Biochemist: A target leucine stands out at this site, because the binder both leans against it and hydrogen-bonds to its backbone. The target is a bacterial prenyltransferase/squalene oxidase, and the binder is a 91-residue minibinder.

Target sequence: MNRSQRLAKAQEFIWLHARLLERNLFAYLFANGSKEPVLAALHAYQNEDGGFGNALEPDKRCPTSQPQDVEFALHILDAINAMDDHMVTRACDYLATITTPEGGVPFALPSVNAYPHAPWWTVDANPPASLNPTAAIVGLLLKHDIQHPWIEPASAFCWREIEALDSTDFHTLMPAITFLEYASERERAEHKLQRIATRLAQPGVIELDPHAQGYVQKPLDWAPNPRCFCRHLFTDDIIKRHLAALAKRQCDDGGWPIAWDPISSTVESEWRGRVTIEALRTLDAYESVSSH

Starting binder: KKTIEELLKEIEETKELVDEEAAKRFEELVKELKEVVEKSENGELSKEEVEKKAEELENKGLGITREFPGMKSAYIVYLIYEIAEIVKENA

In silico complex, binder last:
């Protein structure tokens, strides 16, 4: 199936099943839409405190602000090159209010417990600060040269946690990699990035079979575009095979599937909208380089 | 928990899967590593000397991965790190 056919099928899925946010994002990324409708739709998820909530992250049906919803929002703003929007400063003001004494923000806040949510979002009353999402958020802010008082203490937290880091968990390491890619201490960051790459090279950590089933992380999860740090771990042949397999996973309805159990069909549709956009972005990122 | 001997064997096997020039560079590094292991086991190095030499070997290994990227080169350096940790723990 060629690119035009792939996009036409995906557009049908997005228009029938995705949120207004993902419909506007698809239009911007793939159909010559403007960024203003994306910003307007995203702004509806931002609360008075400057945080994001309102089920922006679909596995949490939580109206109050959550740190992971801030990360979700920043990934969208990064994707449309709109990190200069005032939503970002407001989000940083919010993050400062939930920062622990260690300098980071928790994985999730206990307010999520009062609303429908996936099992992994359940947290205790005083959750510790976590590299996920702290390091991803800081990394995105550093990528765009954002100035805010929260960034310095959060960066210090990230460095302390990364110095002690001894994990192969994708949800911990990808935020750390994002931070390290954009940290100003380039020599120190490069050393830690290379150390992480050696840990990822252990047999069985990265799923190299493009057809493996289940919730596993494959080369394109670690390197969703050719500029990612982890790209250097994979040969062109491995990347090519995984791109072909990714393209083949497009369902008959035009969307891409999620690899986990959603708490409802509504959550499934909302997540499939985002996953479909990310699959298309990955395919375009690698095909764009190949065509040039 | 793997032994130093098992880890060295895995390095030798993985070396066969990398660029020929990278394999030569790793062979030299493994010789240095074996000397550190032997001297440490014989009590010929202080804890501080072992930590310094381990760090030097680790940094040399990372240098090789920058010149010869890929999963196999990175895995050899991972194995070097594992041996270095055992030696540091035993010092």
């Amino acid at each position: 199936m060629n690119r035009s056919q792939r996009l036409a099928k995906a557009q049908e899925f997005i228009w029938l099943h995705a949120r207004l946010l993902e419909r506007n994002l698809f239009a911007y990324l793939f159909a010559n839409g403007s960024k203003e409708p994306v910003l307007a739709a995203l702004h509806a998820y931002q609360n008075e405190d400057g945080g994001f909530g309102n089920a922006l992250e679909p596995d949490k049906r939580c109206p109050t602000s959550q740190p992971q919803d801030v990360e979700f929002a920043l990934h969208i703003l990064d994707a449309i090159n709109a990190m200069d929007d005032h939503m970002v400063t407001r989000a940083c003001d919010y993050l400062a209010t939930i920062t622990t004494p260690e300098g980071g923000v928790p994985f999730a806040l206990p307010s999520v417990n009062a609303y429908p949510h996936a099992p992994w979002w359940t947290v205790d009353a005083n959750p510790p600060a976590s590299l996920n999402p702290t390091a991803a958020i800081v990394g995105l802010l550093l990528k765009h040269d954002i100035q805010h008082p929260w960034i310095e203490p959060a960066s210090a937290f990230c460095w302390r946690e990364i110095e002690a880091l001894d994990s192969t968990d994708f949800h911990t390491l990808m935020p750390a990699i994002t931070f390290l890619e954009y940290a100003s201490e380039r020599e120190r960051a490069e050393h830690k990035l290379q150390r992480i790459a050696t840990r990822l090279a252990q047999p069985g950590v990265i799923e190299l079979d493009p057809h493996a089933q289940g919730y596993v992380q494959k080369p394109l999860d670690w390197a969703p575009n050719p500029r990612c740090f982890c790209r250097h771990l994979f040969t062109d042949d491995i990347i090519k095979r995984h791109l072909a397999a990714l393209a083949k996973r497009q369902c008959d309805d035009g969307g891409w599937p999620i690899a986990w159990d959603p708490i409802s069909s509504t959550v499934e549709s909302e997540w499939r909208g985002r996953v479909t956009i990310e699959a298309l972005r990955t395919l375009d990122a690698y095909e764009s380089v190949s065509s040039h | 928990k793997k032994t130093i001997e098992e880890l060295l064997k895995e390095i030798e096997e993985t070396k066969e899967l990398v660029d020929e020039e990278a394999a030569k560079r790793f062979e030299e590094l493994v010789k240095e590593l074996k000397e550190v292991v032997e001297k440490s086991e014989n009590g010929e190095l202080s804890k501080e000397e072992v930590e310094k030499k381990a760090e030097e070997l680790e940094n040399k290994g990372l240098g090789i991965t920058r010149e010869f990227p890929g999963m196999k080169s990175a895995y050899i350096v991972y194995l070097i790190y594992e041996i270095a940790e055992i030696v540091k723990e035993n010092a």

Structural biologist: None of these binders has been made or assayed, so structures and outcomes alike are computed. Each candidate changes the running best, initially the starting binder.

Biochemist: Binder Leu62 rests against target Gln194. Binder Met71 contacts target Ala201, Ile206 and Leu233, making that backbone bond. With leucine 62 to alanine and methionine 71 to phenylalanine, which way would binding move?

Structural biologist: Sharply downward, the prediction says, with no reliable bound arrangement. Lost nonpolar surface at 62 or a rigid ring at 71 could be responsible.

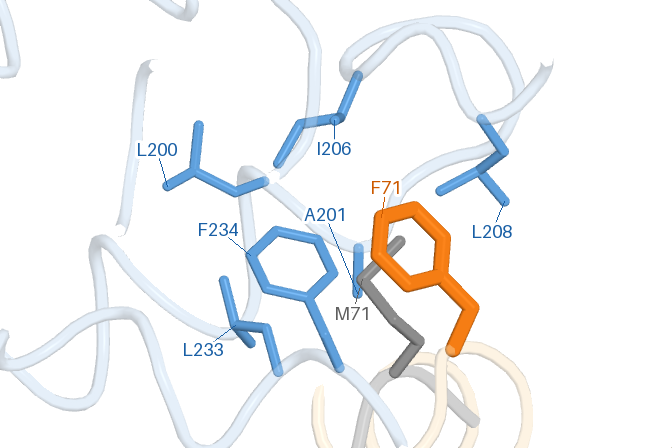
Methionine 71 to phenylalanine near target Ala201, Ile206 and Leu233, with the old side chain gray, the new one orange and target residues blue. Throughout, dashed lines are the polar contacts of just the one model drawn; a bond that most other predictions lack is treated as absent in the text.

Biochemist: Binder Tyr78 lies against target Thr198, Arg199 and Gln202, hydrogen-bonding to the glutamine. Does tyrosine 78 to valine tighten or loosen the modelled complex?

Structural biologist: It loosens it greatly, leaving the binder's placement uncertain. Valine probably cannot span that surface, and its side chain cannot hydrogen-bond.

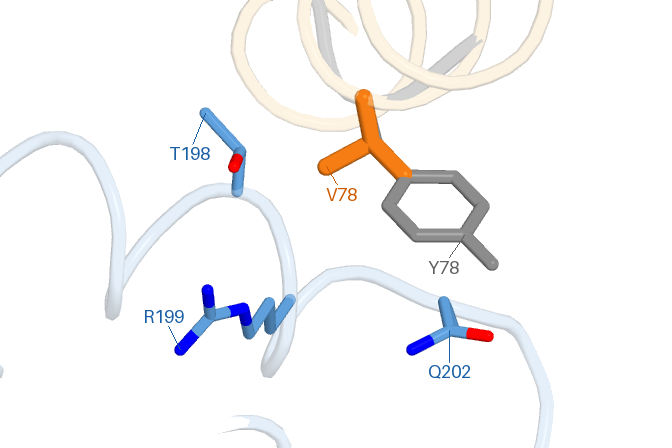
Tyrosine 78 to valine, laid onto the earlier pose, with target Thr198, Arg199 and Gln202.

Biochemist: Binder Ala74 only grazes target Ala197, Thr198, Ala201 and Leu233. What does alanine 74 to valine do to predicted affinity?

Structural biologist: Predicted affinity falls steeply, although valine settles against Thr198, Ala201 and Leu233. Branching at the beta carbon, right beside the backbone, may crowd this spot or strain the binder's fourth helix.

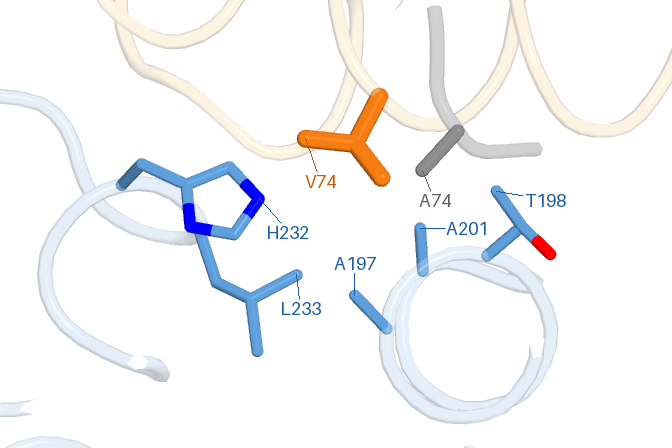
Alanine 74 to valine, with target Ala197, Thr198, Ala201 and Leu233.

Biochemist: Binder Asn59, in the third helix, brushes target His191. Is asparagine 59 to leucine a good or bad idea?

Structural biologist: A bad one; predicted binding drops. Leucine finds no lasting contact, so it may simply expose a greasy group to water.

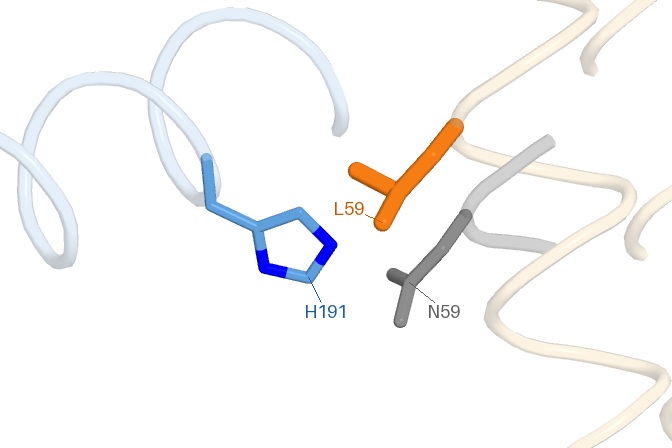
Asparagine 59 to leucine, with target His191.

Biochemist: Take Met71 on its nonpolar target patch and Ala74 with its faint contacts. Where would methionine 71 to glutamine plus alanine 74 to serine send binding?

Structural biologist: Far downward, most likely, as the model finds no convincing complex. Burying a polar amide in that patch could be costly, but the serine's share is unknown.

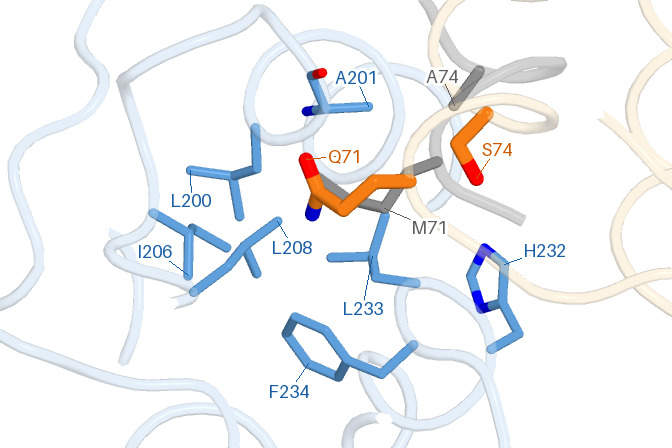
Methionine 71 to glutamine and alanine 74 to serine, with target Ala201, Ile206 and Leu233.

Biochemist: Binder Arg66 skims target Gln194. Does arginine 66 to phenylalanine make the computed complex tighter or looser?

Structural biologist: Much looser. The ring meets target His232 instead. Perhaps a flexible polar chain suits the surface around Gln194 better, though the contacts hardly explain so large a loss.

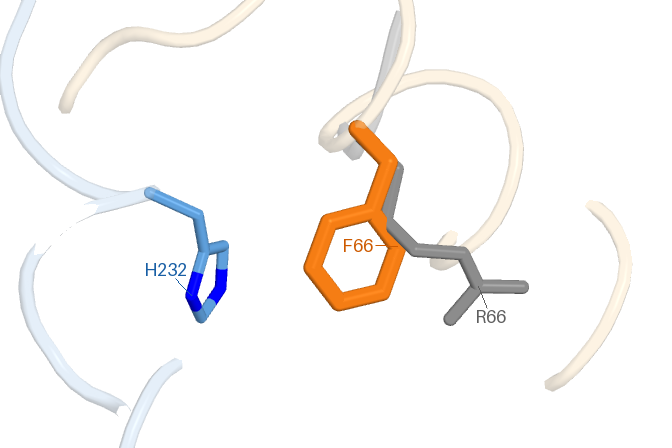
Arginine 66 to phenylalanine, with the old binder laid onto the new pose and target His232 drawn.

Biochemist: Binder Tyr81, in the fourth helix, leans on target Arg195. Describe the effect of tyrosine 81 to valine.

Structural biologist: Predicted affinity rises, and this becomes the running best. Valine scarcely reaches Arg195, but binder Glu58 now lies against that arginine and forms a salt bridge. Removing the ring plausibly makes room for the charge pair.

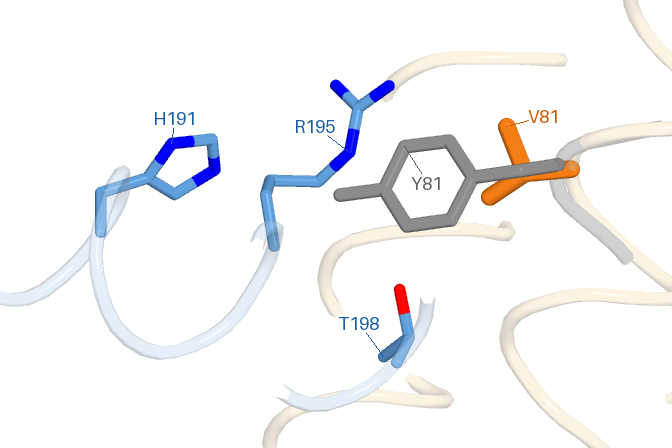
Tyrosine 81 to valine, with target His191, Arg195 and Thr198.

Biochemist: Binder Glu55 and Thr65, both in the third helix, have no stable target contact. Good or bad idea: glutamate 55 to tryptophan with threonine 65 to serine?

Structural biologist: Good; predicted affinity improves, and both carry forward. Trp55 lies against target His191, while Ser65 stays clear of the target. Binder Glu58 gains a hydrogen bond to His191, and binder Val81 now nestles against Arg195. The broad indole covering the histidine is a plausible cause, but neither change is tried alone.

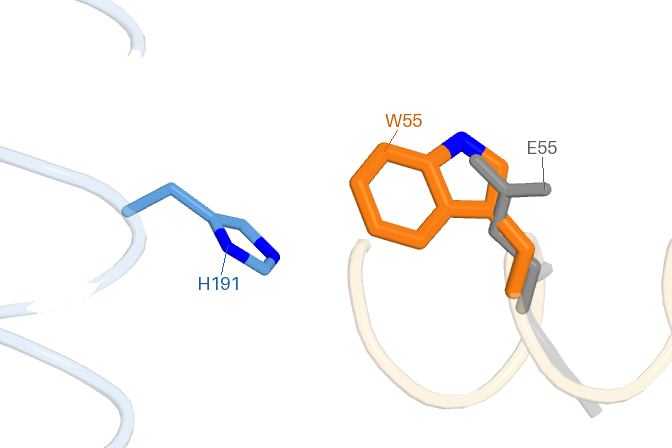
Glutamate 55 to tryptophan, with target His191.

Biochemist: Met71 now contacts target Ala201, Leu208, Leu233 and Phe234, and Tyr78 keeps its partners. If the running best acquires methionine 71 to alanine and tyrosine 78 to phenylalanine, which way does binding go?

Structural biologist: Steeply down in the prediction, with no dependable docking. Alanine presumably leaves the patch unfilled, and phenylalanine lacks the hydroxyl for bonding to Gln202. Either could matter.

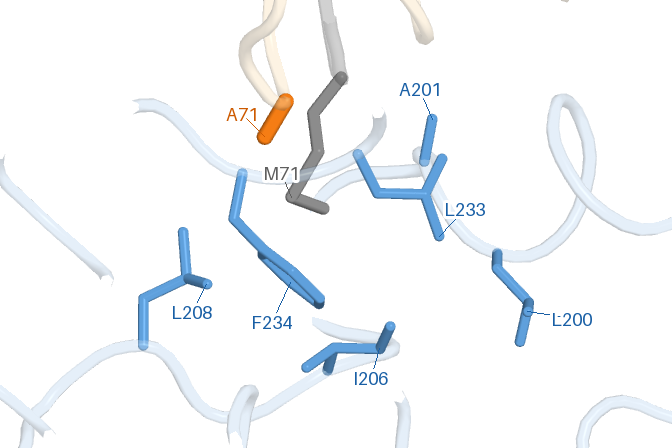
Methionine 71 to alanine, with target Ala201, Leu208, Leu233 and Phe234.

Biochemist: Binder Gly70, in a loop, makes a backbone-to-backbone hydrogen bond with target His232. Does glycine 70 to isoleucine tighten or loosen things?

Structural biologist: It loosens the modelled complex greatly. The bond disappears, isoleucine only brushes target His232, Leu233 and Thr235, and Val81 loses its hold on Arg195. Having no side chain probably lets glycine bring the backbones together.

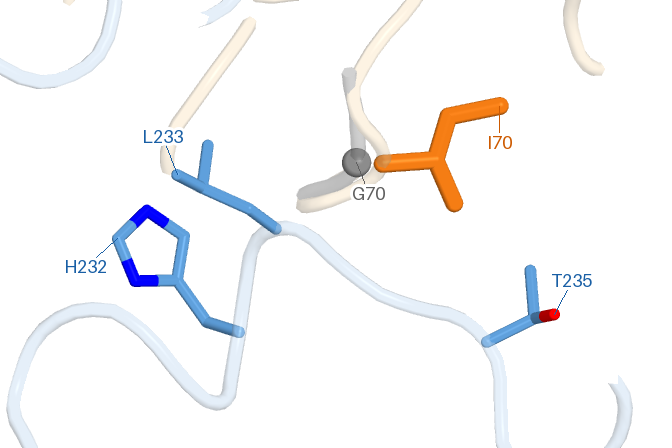
Glycine 70 to isoleucine, with target His232, Leu233 and Thr235.

Biochemist: Binder Glu58 engages target His191 and Arg195, while Tyr78 covers Thr198, Arg199 and Gln202. What follows from glutamate 58 to proline with tyrosine 78 to arginine?

Structural biologist: Predicted affinity plunges, and no trustworthy arrangement emerges. Proline removes the charge and tends to disrupt helices, while arginine might be repelled by target Arg199. Their effects cannot be separated.

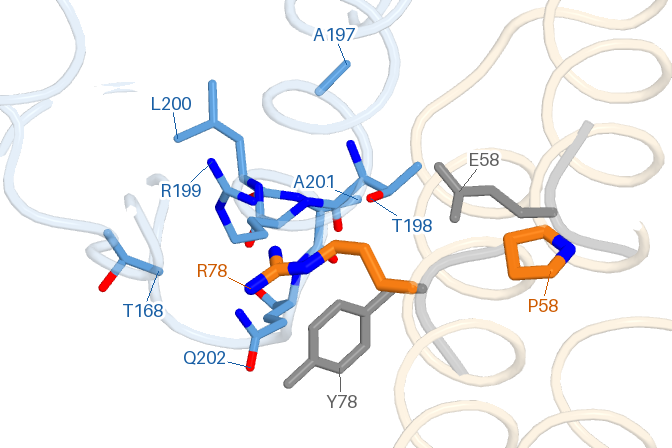
Tyrosine 78 to arginine and glutamate 58 to proline, laid onto the earlier pose, with target Thr198, Arg199 and Gln202.

Biochemist: Gly70 and Met71 bond to the backbone of target His232 and Leu233. Are glycine 70 to leucine and methionine 71 to tyrosine a good idea together?

Structural biologist: No; predicted binding drops drastically, and the model cannot place the binder with assurance. Extra bulk at either position could keep the backbones apart.

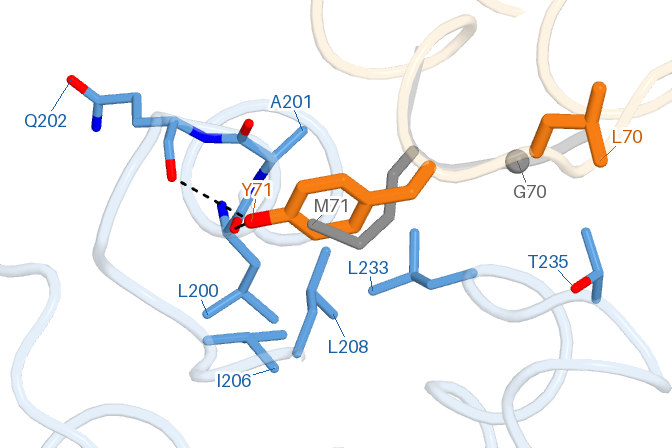
Methionine 71 to tyrosine and glycine 70 to leucine, with target Ala201, Ile206, Leu233 and Thr235.

Biochemist: In the running best, binder Ala74 sits against target Thr198. Which direction would alanine 74 to asparagine move binding?

Structural biologist: Upward, according to the prediction, so it joins the running best. Asn74 reaches target Ala197 and Leu233, although Val81 slips off Arg195. Asparagine branches farther out than valine and is longer than serine, so shape may be the reason; no hydrogen bond to the target appears.

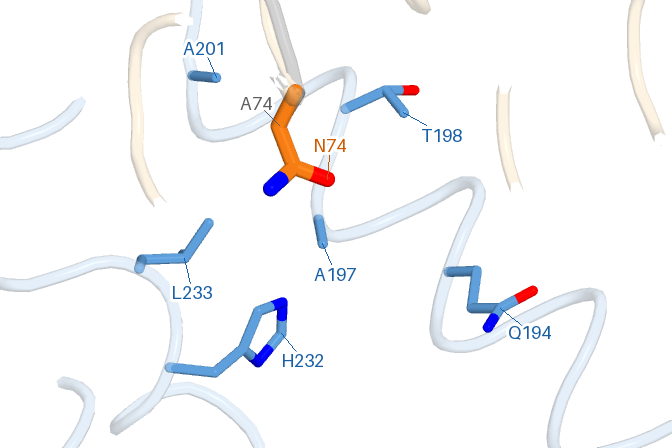
Alanine 74 to asparagine, with target Ala197, Thr198 and Leu233.

Biochemist: Binder Leu62 now rests on target Gln194 and Arg195. Does leucine 62 to isoleucine tighten or loosen the computed complex?

Structural biologist: It loosens it. Isoleucine keeps the same partners, so the contacts offer no explanation. Leucine may simply suit the helix better.

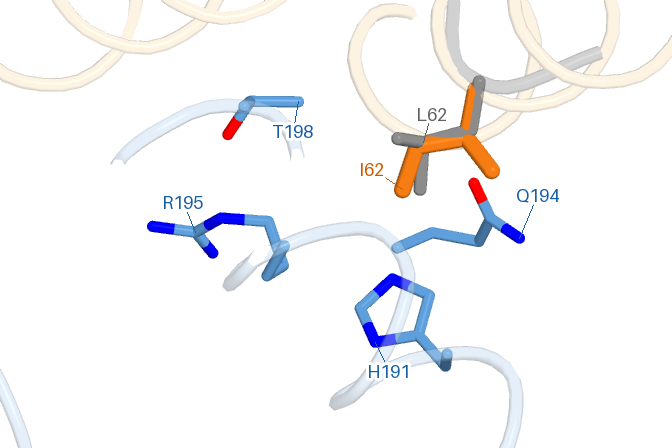
Leucine 62 to isoleucine, with target Gln194 and Arg195.

Biochemist: Binder Met71 currently touches target Ala201, Ile206, Leu233 and Phe234. How does affinity respond to methionine 71 to valine?

Structural biologist: Predicted affinity falls a long way. Valine retains Ala201, Leu233 and the backbone bond, but loses Ile206 and Phe234. Alongside the paired changes here, that suggests the patch needs a long, flexible, nonpolar chain.

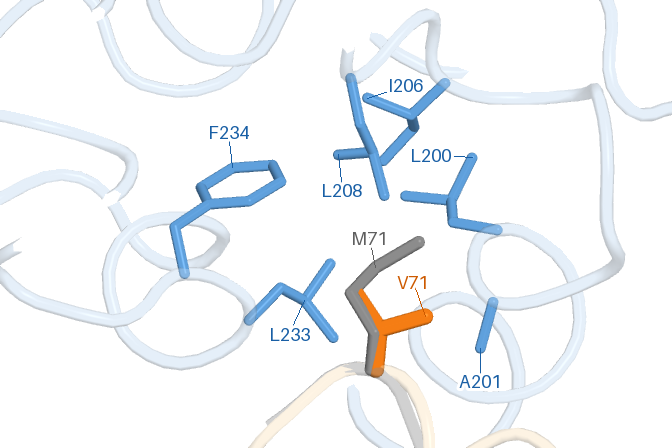
Methionine 71 to valine, with target Ala201, Ile206, Leu233 and Phe234.

Biochemist: Which candidate is best overall?

Structural biologist: The one combining tyrosine 81 to valine, glutamate 55 to tryptophan, threonine 65 to serine and alanine 74 to asparagine. It is predicted to bind far better than the start, with a confidently modelled interface.

Final binder: KKTIEELLKEIEETKELVDEEAAKRFEELVKELKEVVEKSENGELSKEEVEKKAWELENKGLGISREFPGMKSNYIVYLIVEIAEIVKENA

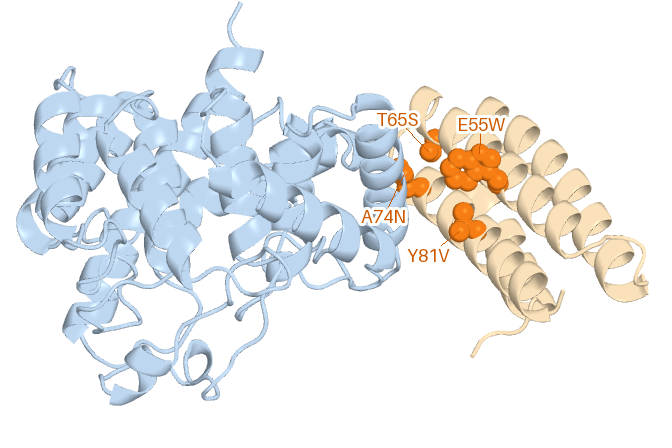
The whole final complex, with the target pale blue, the binder pale orange and side chains that differ from the start as orange spheres.

Biochemist: So what does this target want from a binder?

Structural biologist: The predictions favor Gly70 and Met71 bonding to the backbone of target His232 and Leu233, with the methionine reaching across the nonpolar patch and binder Pro69 against His232. Along the fourth helix, they favor Asn74 beside target Ala197 and Leu233, and Tyr78 offering a broad ring and a hydrogen bond to target Gln202. Binder Tyr75 and Val77, never varied, add packing nearby.

On the third helix, they favor acidic Glu58 pairing with target Arg195 and His191, apparently helped by a smaller residue at 81. Nonpolar Leu62 and polar Arg66 meet target Gln194, the arginine now through a hydrogen bond. Trp55 covers His191, though its benefit is seen only alongside Ser65.

They disfavor bulk at binder position 70, shortening 71 or 78, beta branching at 62 or 74, and greasy replacements at 59 or 66.